User: What is the target, and where is the site? Here are the starting sequences.

Target: MNKNSKALSVLIVDDNEDSACIIKAMLEALAPVRARIAHEPMAALDVAATDPPDLCLLDIGLPGMDGYDLAACLRKSLPDTVFVALSGMHRDENRELATGVRFSRFLEKPARMEALKALLDEVEASR

Binder, a 73-residue minibinder: EKRKKDKKEKMIKEMFELIKLIQELEKYFSGDDDEDDQIEFIVELLETRPLDKDDLIQILEILKFLLKRLEKQ

This is the structural model for those sequences.
């Protein structure tokens, strides 16, 4: 019954160091979170295998890597993690069906405090 | 040339707003709060990183949120 005495665990996948650090700072201001940053797919997969998060914020607009394919790989290690896309792109339902990955939400970049607060409240309520 | 000058002036105004927010936040420093650590991290970013306009907008949001929370305490 103690649904929420521990900090939310968040994985941020974003190749831009400044963007990732600022998102981490936004989350930390909003709630007690334990946030980790992965700047590239292999680092994200390593965190997923060793320190599974409650929430994964994934920049799917990365050049050179299909973000839906990365999410599908991450989902194999993270069956209960909430996946949220950070993107300037709209949801692509055909790609979600093809990979079997469904993002809970798509957030526009740059992430705004109001949107992150609503997300954290939703994730907190669901665990 | 004129458009570059206008962009530089706007960036300077945003930096000035950041300075004012940090000065307001300093009124609430006790040395015991988690907010002190969060503000110190933000100041380090501002001093050490080549932040763009989107970064500064997000930082302003953090600082405004922290100020509102400290004012309610």
């Amino acid at each position: 019954m103690n649904k929420n005495s521990k900090a939310l665990s968040v994985l941020i996948v974003d190749d831009n160091e400044d963007s990732a650090c600022i998102i981490k700072a936004m989350l930390e201001a909003l709630a007690p979170v334990r946030a980790r940053i992965a700047h590239e797919p292999m680092a994200a997969l390593d965190v997923a295998a060793t320190d599974p998060p409650d929430l994964c914020l994934l920049d799917i607009g990365l050049p050179g890597m299909d973000g839906y394919d990365l999410a599908a790989c991450l989902r194999k290690s993270l069956p209960d993690t909430v996946f949220v896309a950070l993107s300037g792109m709209h949801r692509d339902e055909n790609r979600e069906l093809a990979t079997g990955v469904r993002f809970s939400r798509f957030l526009e970049k740059p992430a705004r405090m109001e949107a992150l607060k609503a997300l954290l409240d939703e994730v907190e309520a669901s665990r | 040339e004129k458009r570059k000058k206008d962009k530089k002036e706007k960036m300077i105004k945003e930096m000035f707003e950041l300075i004012k927010l940090i000065q307001e936040l300093e009124k609430y420093f006790s040395g015991d709060d988690d907010e002190d650590d969060q503000i110190e991290f933000i100041v380090e970013l501002l001093e050490t990183r080549p932040l763009d306009k989107d970064d500064l907008i997000q930082i302003l949001e953090i600082l405004k949120f922290l100020l509102k929370r400290l004012e309610k305490q």

Model: The target is a response regulator from Lacisediminimonas, possibly just one domain of it. Its site combines a largely hydrophobic helical stretch, from Asp18 to Leu30, with a loop from Lys109 to Arg112 and the adjoining Met113. All structures and binding effects here come from computational prediction rather than measurement.

User: Taking the starting binder as the parent, does Arg49→Asn + Pro50→Gln reduce binding?

Model: Yes, predicted binding falls sharply, and no reliable complex emerges. The binder's loop residue Arg49 forms salt bridges with the target's Glu17 and Asp18, which neutral asparagine cannot replace. Pro50 only grazes that aspartate but may stiffen the loop, so either substitution could contribute.

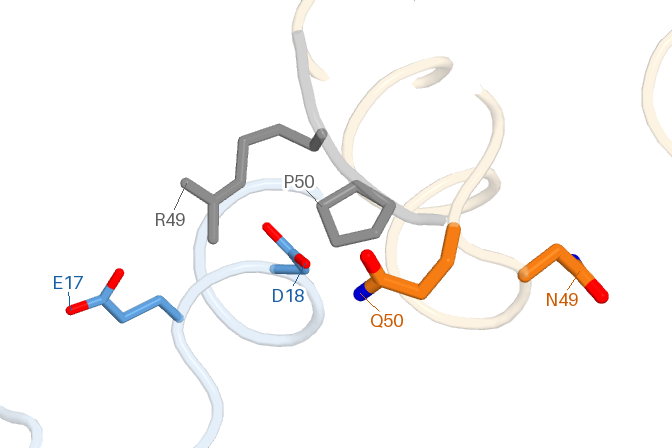
Arg49→Asn + Pro50→Gln overlaid on the parent's pose near target Glu17 and Asp18, with old side chains gray, new ones orange and target residues blue. Each close-up shows one of several predicted models, with close polar atoms joined by dashes; only those that persist from model to model count as bonds in the text.

User: Is binding increased, decreased or unchanged by Glu61→His?

Model: Greatly decreased in the prediction, with no dependable pose. Glu61, in the binder's third helix, forms a salt bridge with the target's Arg112 and a hydrogen bond to the backbone of its Met113. Histidine lacks the negative charge that probably anchors this spot.

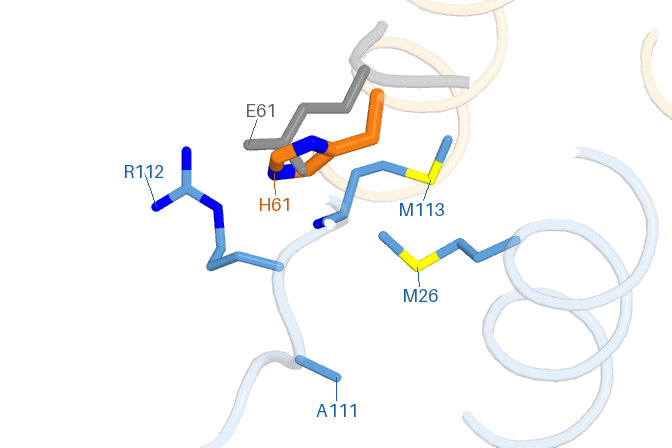
Glu61→His overlaid on the parent's pose near target Arg112 and Met113.

User: Would Phe41→Tyr + Arg49→Met be worth keeping?

Model: No, computed binding declines steeply and the binder's placement becomes uncertain. Phe41, in the second helix, rests against the target's Ala25, and tyrosine adds a polar hydroxyl there. Methionine removes the charge facing the target's Glu17 and Asp18. The two effects cannot be separated.

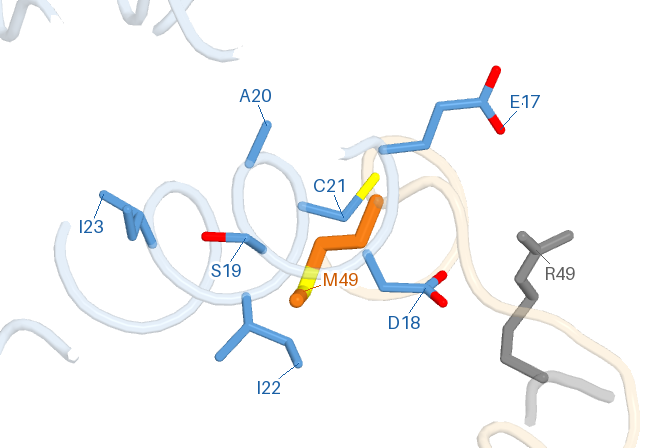
Arg49→Met overlaid on the parent's pose near target Glu17 and Asp18.

User: How would Glu61→Asp change the interaction?

Model: It is predicted to strengthen it, and this variant becomes the parent. Aspartate keeps both the salt bridge to the target's Arg112 and the hydrogen bond to its Met113 backbone. The binder's Ile57 now also touches that arginine. The same charge on a shorter side chain may allow a closer fit.

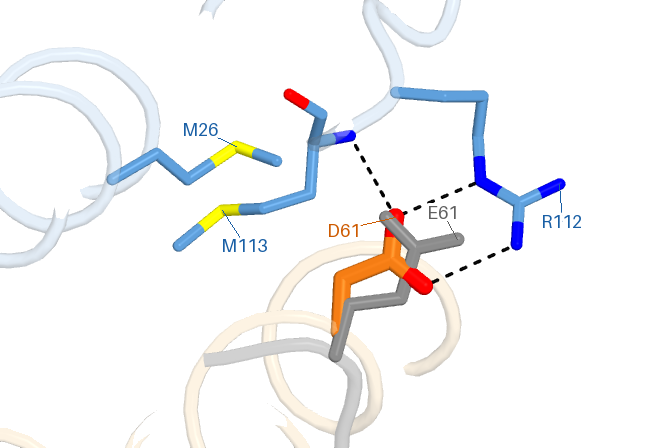
Glu61→Asp beside target Met26, Arg112 and Met113.

User: Can Glu35→Ile be regarded as beneficial?

Model: No, it is modelled as highly detrimental, leaving no trustworthy pose. Glu35, in the binder's second helix, has no consistent contact with the target, so the contacts do not explain the loss.

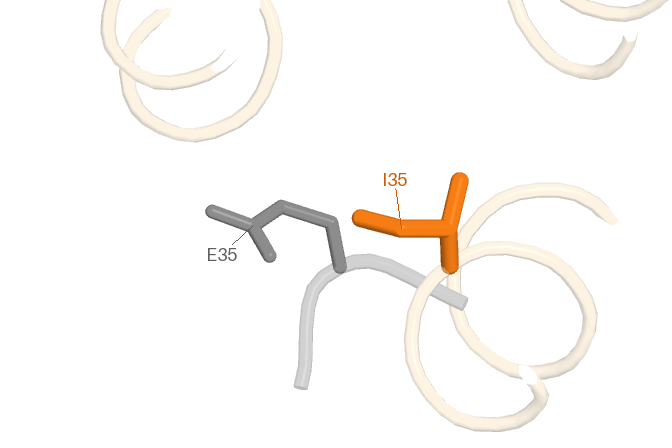
Glu35→Ile overlaid on the parent's pose, with no target residue close enough to draw.

User: Does Leu21→Gln + Ile62→Leu reduce binding?

Model: No, predicted binding increases, and both substitutions pass into the new parent. Binder position 21, in the first helix, stays clear of the target. In the third helix, Leu62 retains isoleucine's contacts with the target's Ala25 and Met26 and also reaches its Met113.

Elsewhere, the binder's Gln38 gains a hydrogen bond to the target's Ala25 backbone, while Phe41 and Leu45 meet the target's Cys21 and Ile22, respectively. The binder's Asp55 is no longer close to the like-charged target Asp18, though Gln58 loses touch with target Ile22. Leucine's shape plausibly suits this hydrophobic patch, but neither substitution is tested alone.

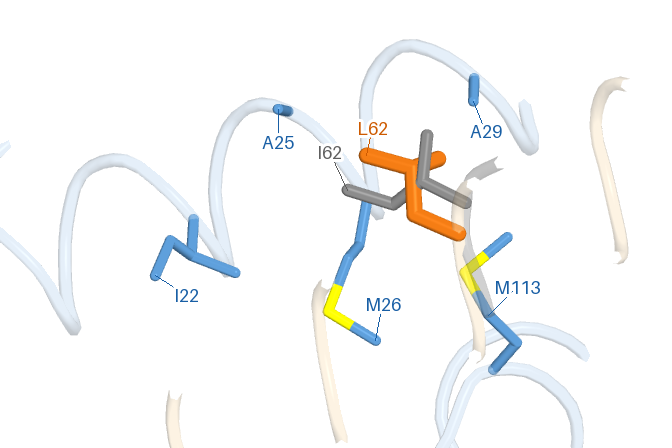
Ile62→Leu beside target Ala25, Met26 and Met113.

User: How would you classify binding with Ile57→Tyr + Asp61→Ile?

Model: As strongly decreased, by prediction. The binder's Ile57 lies against the target's Pro110 and Arg112, whereas tyrosine only brushes the proline. Isoleucine at 61 still touches target Met113 but loses the salt bridge and backbone hydrogen bond. That fits a need for an acid there, though tyrosine may share the blame.

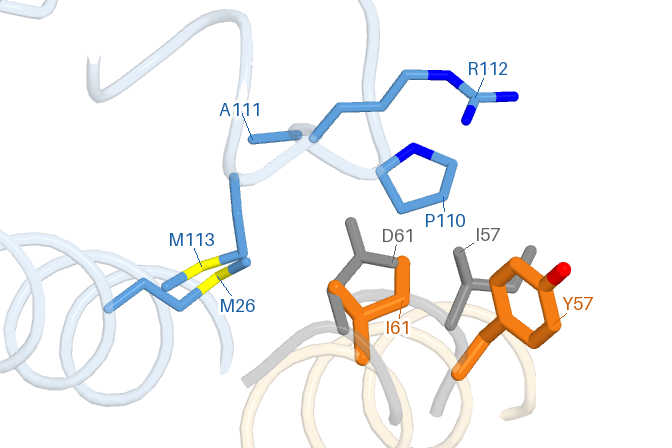
Ile57→Tyr + Asp61→Ile beside target Pro110, Arg112 and Met113.

User: If Gln23→Leu were adopted, would it be worth keeping?

Model: No, expected binding drops heavily. Neither residue at this first-helix position steadily touches the target, yet the interface shifts. The binder's Arg49 and Leu51 lose close packing with target Asp18, and its Gln38 trades the hydrogen bond to target Ala25 for nonpolar contacts. The effect appears indirect, and its cause is unclear.

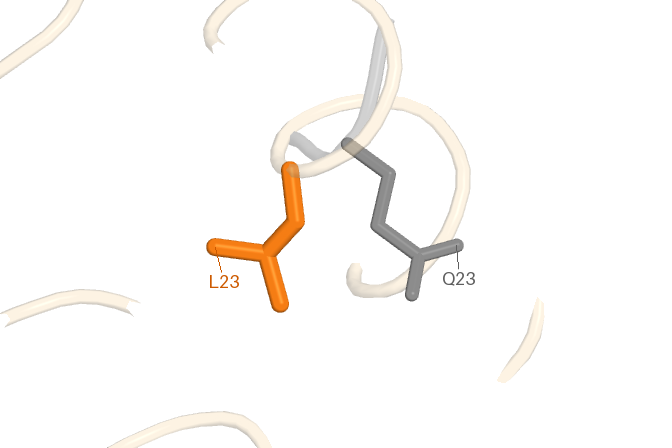
Gln23→Leu with the parent overlaid on the new pose and no target residue close enough to draw.

User: What would Gln58→Arg + Phe65→Val do to the interaction?

Model: They would weaken it greatly in the model. Both sit in the binder's third helix. Gln58 hydrogen-bonds to the target's Ala111 backbone, a bond arginine loses. Phe65 covers the target's Ala29, Leu30 and Met113, while the smaller valine reaches only the methionine. The binder's Asp61 also loses its hydrogen bond, so several losses probably add up.

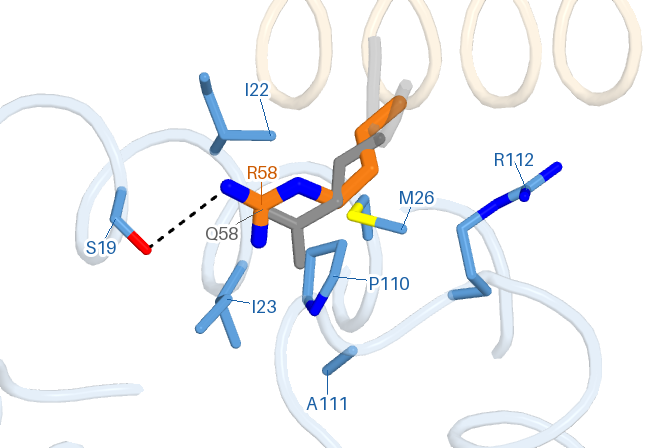
Gln58→Arg beside target Met26, Pro110 and Ala111.

User: Is Asp55→Asn beneficial for engaging the target?

Model: No, it is predicted to be inconsequential, and the parent stays. This third-helix residue keeps its contact with the target's Ile22 and gains a hydrogen bond to its Ser19. Exposed hydrogen bonds compete with water, which may be why this one adds little.

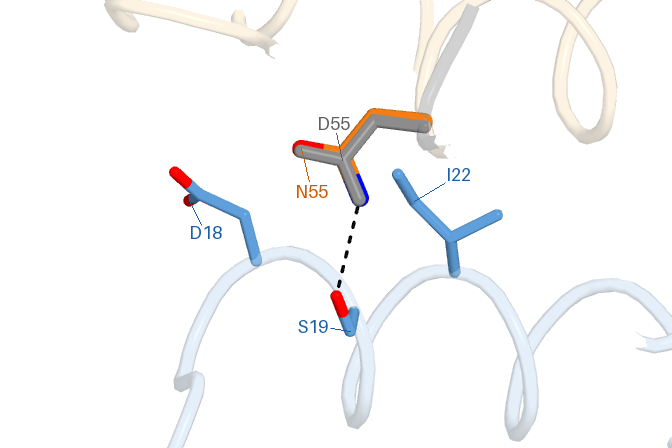
Asp55→Asn beside target Asp18, Ser19 and Ile22.

User: Does Phe41→Thr reduce binding?

Model: No, computed binding holds, and the parent is retained. Threonine gives up the ring's contacts with the target's Cys21 and Ala25, while the binder's Gln38 and Leu45 pick up target Ala29 and Asp18, respectively. The ring seems dispensable, perhaps because its neighbours compensate.

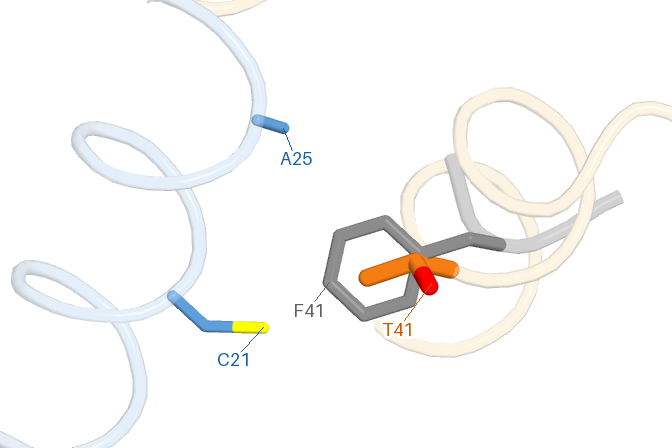
Phe41→Thr beside target Cys21 and Ala25.

User: Where does Gln38→Ile leave binding: increased, decreased or unchanged?

Model: Essentially unchanged in the prediction, so it is not carried forward. This second-helix position exchanges a hydrogen bond to the target's Ala25 backbone for hydrophobic contact with its Ala29. Either kind of contact apparently serves.

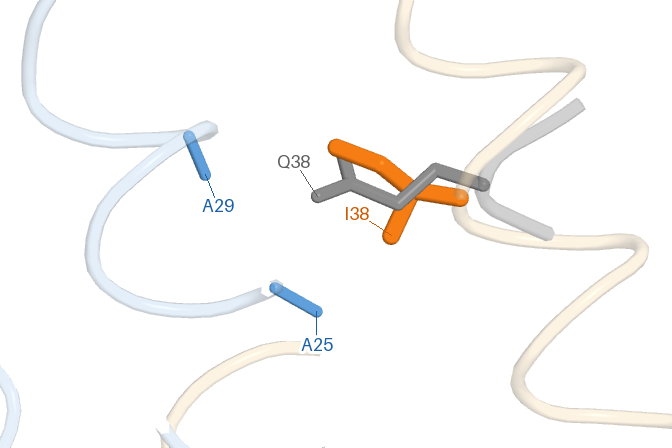
Gln38→Ile beside target Ala25 and Ala29.

User: Would Gln58→Asn + Phe65→Val be worth adopting?

Model: No, predicted binding declines severely. Asparagine keeps the hydrogen bond to the target's Ala111 but no longer reaches its Pro110. Valine again leaves the target's Ala29 and Leu30 uncovered, and the binder's Asp61 again loses its hydrogen bond. Valine is the shared suspect in the two pairs, although position 58 changes in both.

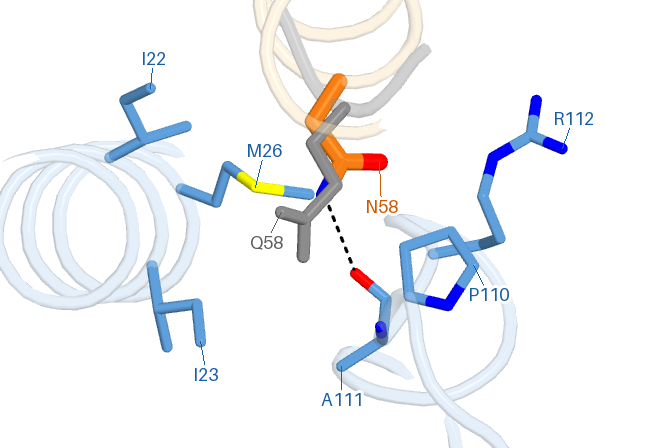
Gln58→Asn beside target Met26, Pro110 and Ala111.

User: How would Arg49→Tyr change the interaction?

Model: It is expected to weaken it. In this parent, Arg49 forms a salt bridge with the target's Asp18, whereas tyrosine makes no lasting contact. This single substitution supports the inference that the loop's positive charge matters, consistent with the asparagine and methionine variants.

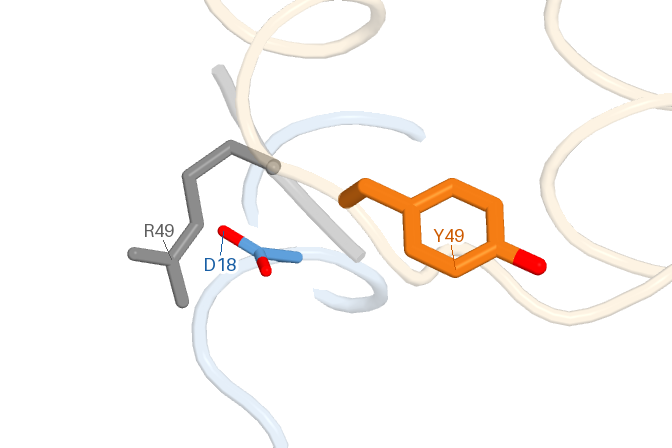
Arg49→Tyr beside target Asp18.

User: Can Gln38→Arg + Phe65→Leu be considered beneficial?

Model: No, the modelled effect is negligible, and the parent stands. Arg38 hydrogen-bonds to the target's Glu28 backbone instead of its Ala25, and touches its Ala29. Unlike valine, Leu65 preserves the contacts with target Ala29, Leu30 and Met113. Hydrophobic reach therefore seems to matter more there than an aromatic ring.

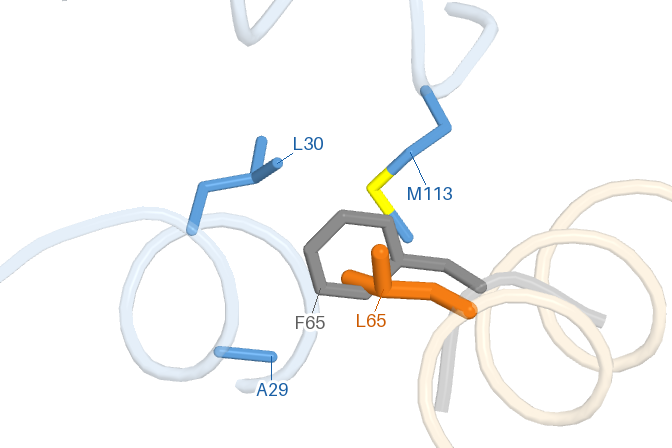
Phe65→Leu beside target Ala29, Leu30 and Met113.

User: Does Ile59→Arg reduce binding?

Model: Yes, the predicted reduction is large. Ile59, in the binder's third helix, sits against the target's Ile22, which arginine hardly reaches. The binder's Phe41 also loses contact with target Cys21. A long, charged side chain probably fits poorly in this hydrophobic spot.

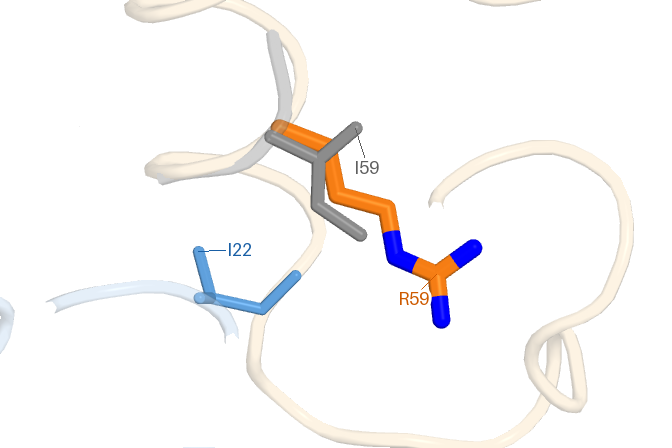
Ile59→Arg beside target Ile22.

User: How would you classify the effect of Arg69→Tyr?

Model: Computed binding is about unchanged, so the parent remains. Arg69, late in the binder's third helix, hydrogen-bonds to the target's Ala29 backbone, while tyrosine has no persistent contact. That peripheral bond appears to contribute little.

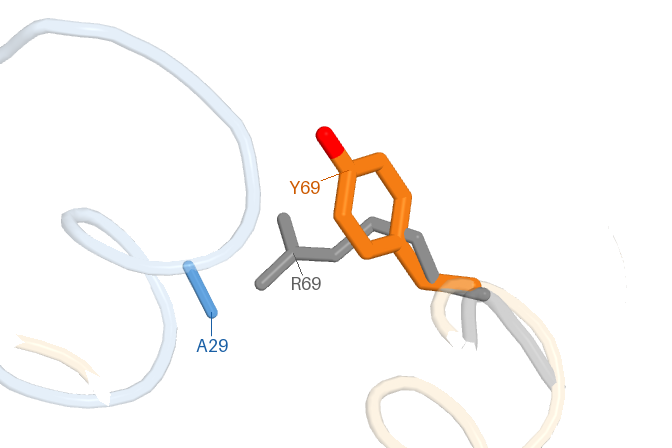
Arg69→Tyr beside target Ala29.

User: Which design is best overall?

Model: The one carrying Leu21→Gln + Glu61→Asp + Ile62→Leu. It is predicted to bind far better than the starting design, with a confidently modelled interface.

Its sequence is: EKRKKDKKEKMIKEMFELIKQIQELEKYFSGDDDEDDQIEFIVELLETRPLDKDDLIQILDLLKFLLKRLEKQ

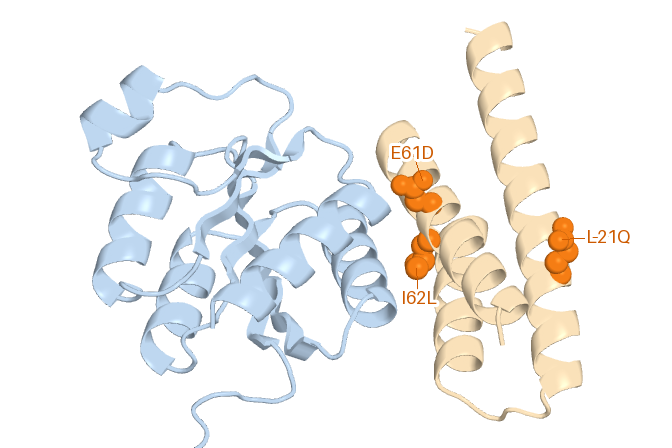
The final complex, with the target pale blue, the binder pale orange and side chains that differ from the start as orange spheres.

User: What does this target want from a binder?

Model: The predictions favor a hydrophobic centre flanked by complementary charges. At binder position 61 they favor an acid, preferably aspartate, facing the target's Arg112 and Met113 backbone. At binder position 49 they favor arginine, facing target Asp18.

Between these, they favor isoleucine at binder position 59 against target Ile22, and phenylalanine or leucine at 65 across target Ala29, Leu30 and Met113. Leu62, Ile57 and Gln58 in the binder also look worth retaining, although their evidence comes from paired substitutions. Binder positions 38, 41, 55 and 69 each accept at least one alternative without predicted gain.

The predictions argue against removing either flanking charge, putting arginine at 59 and, less certainly, shrinking 65 to valine. They also disfavor hydrophobic replacements for the binder's Gln23 and Glu35, even though neither steadily touches the target.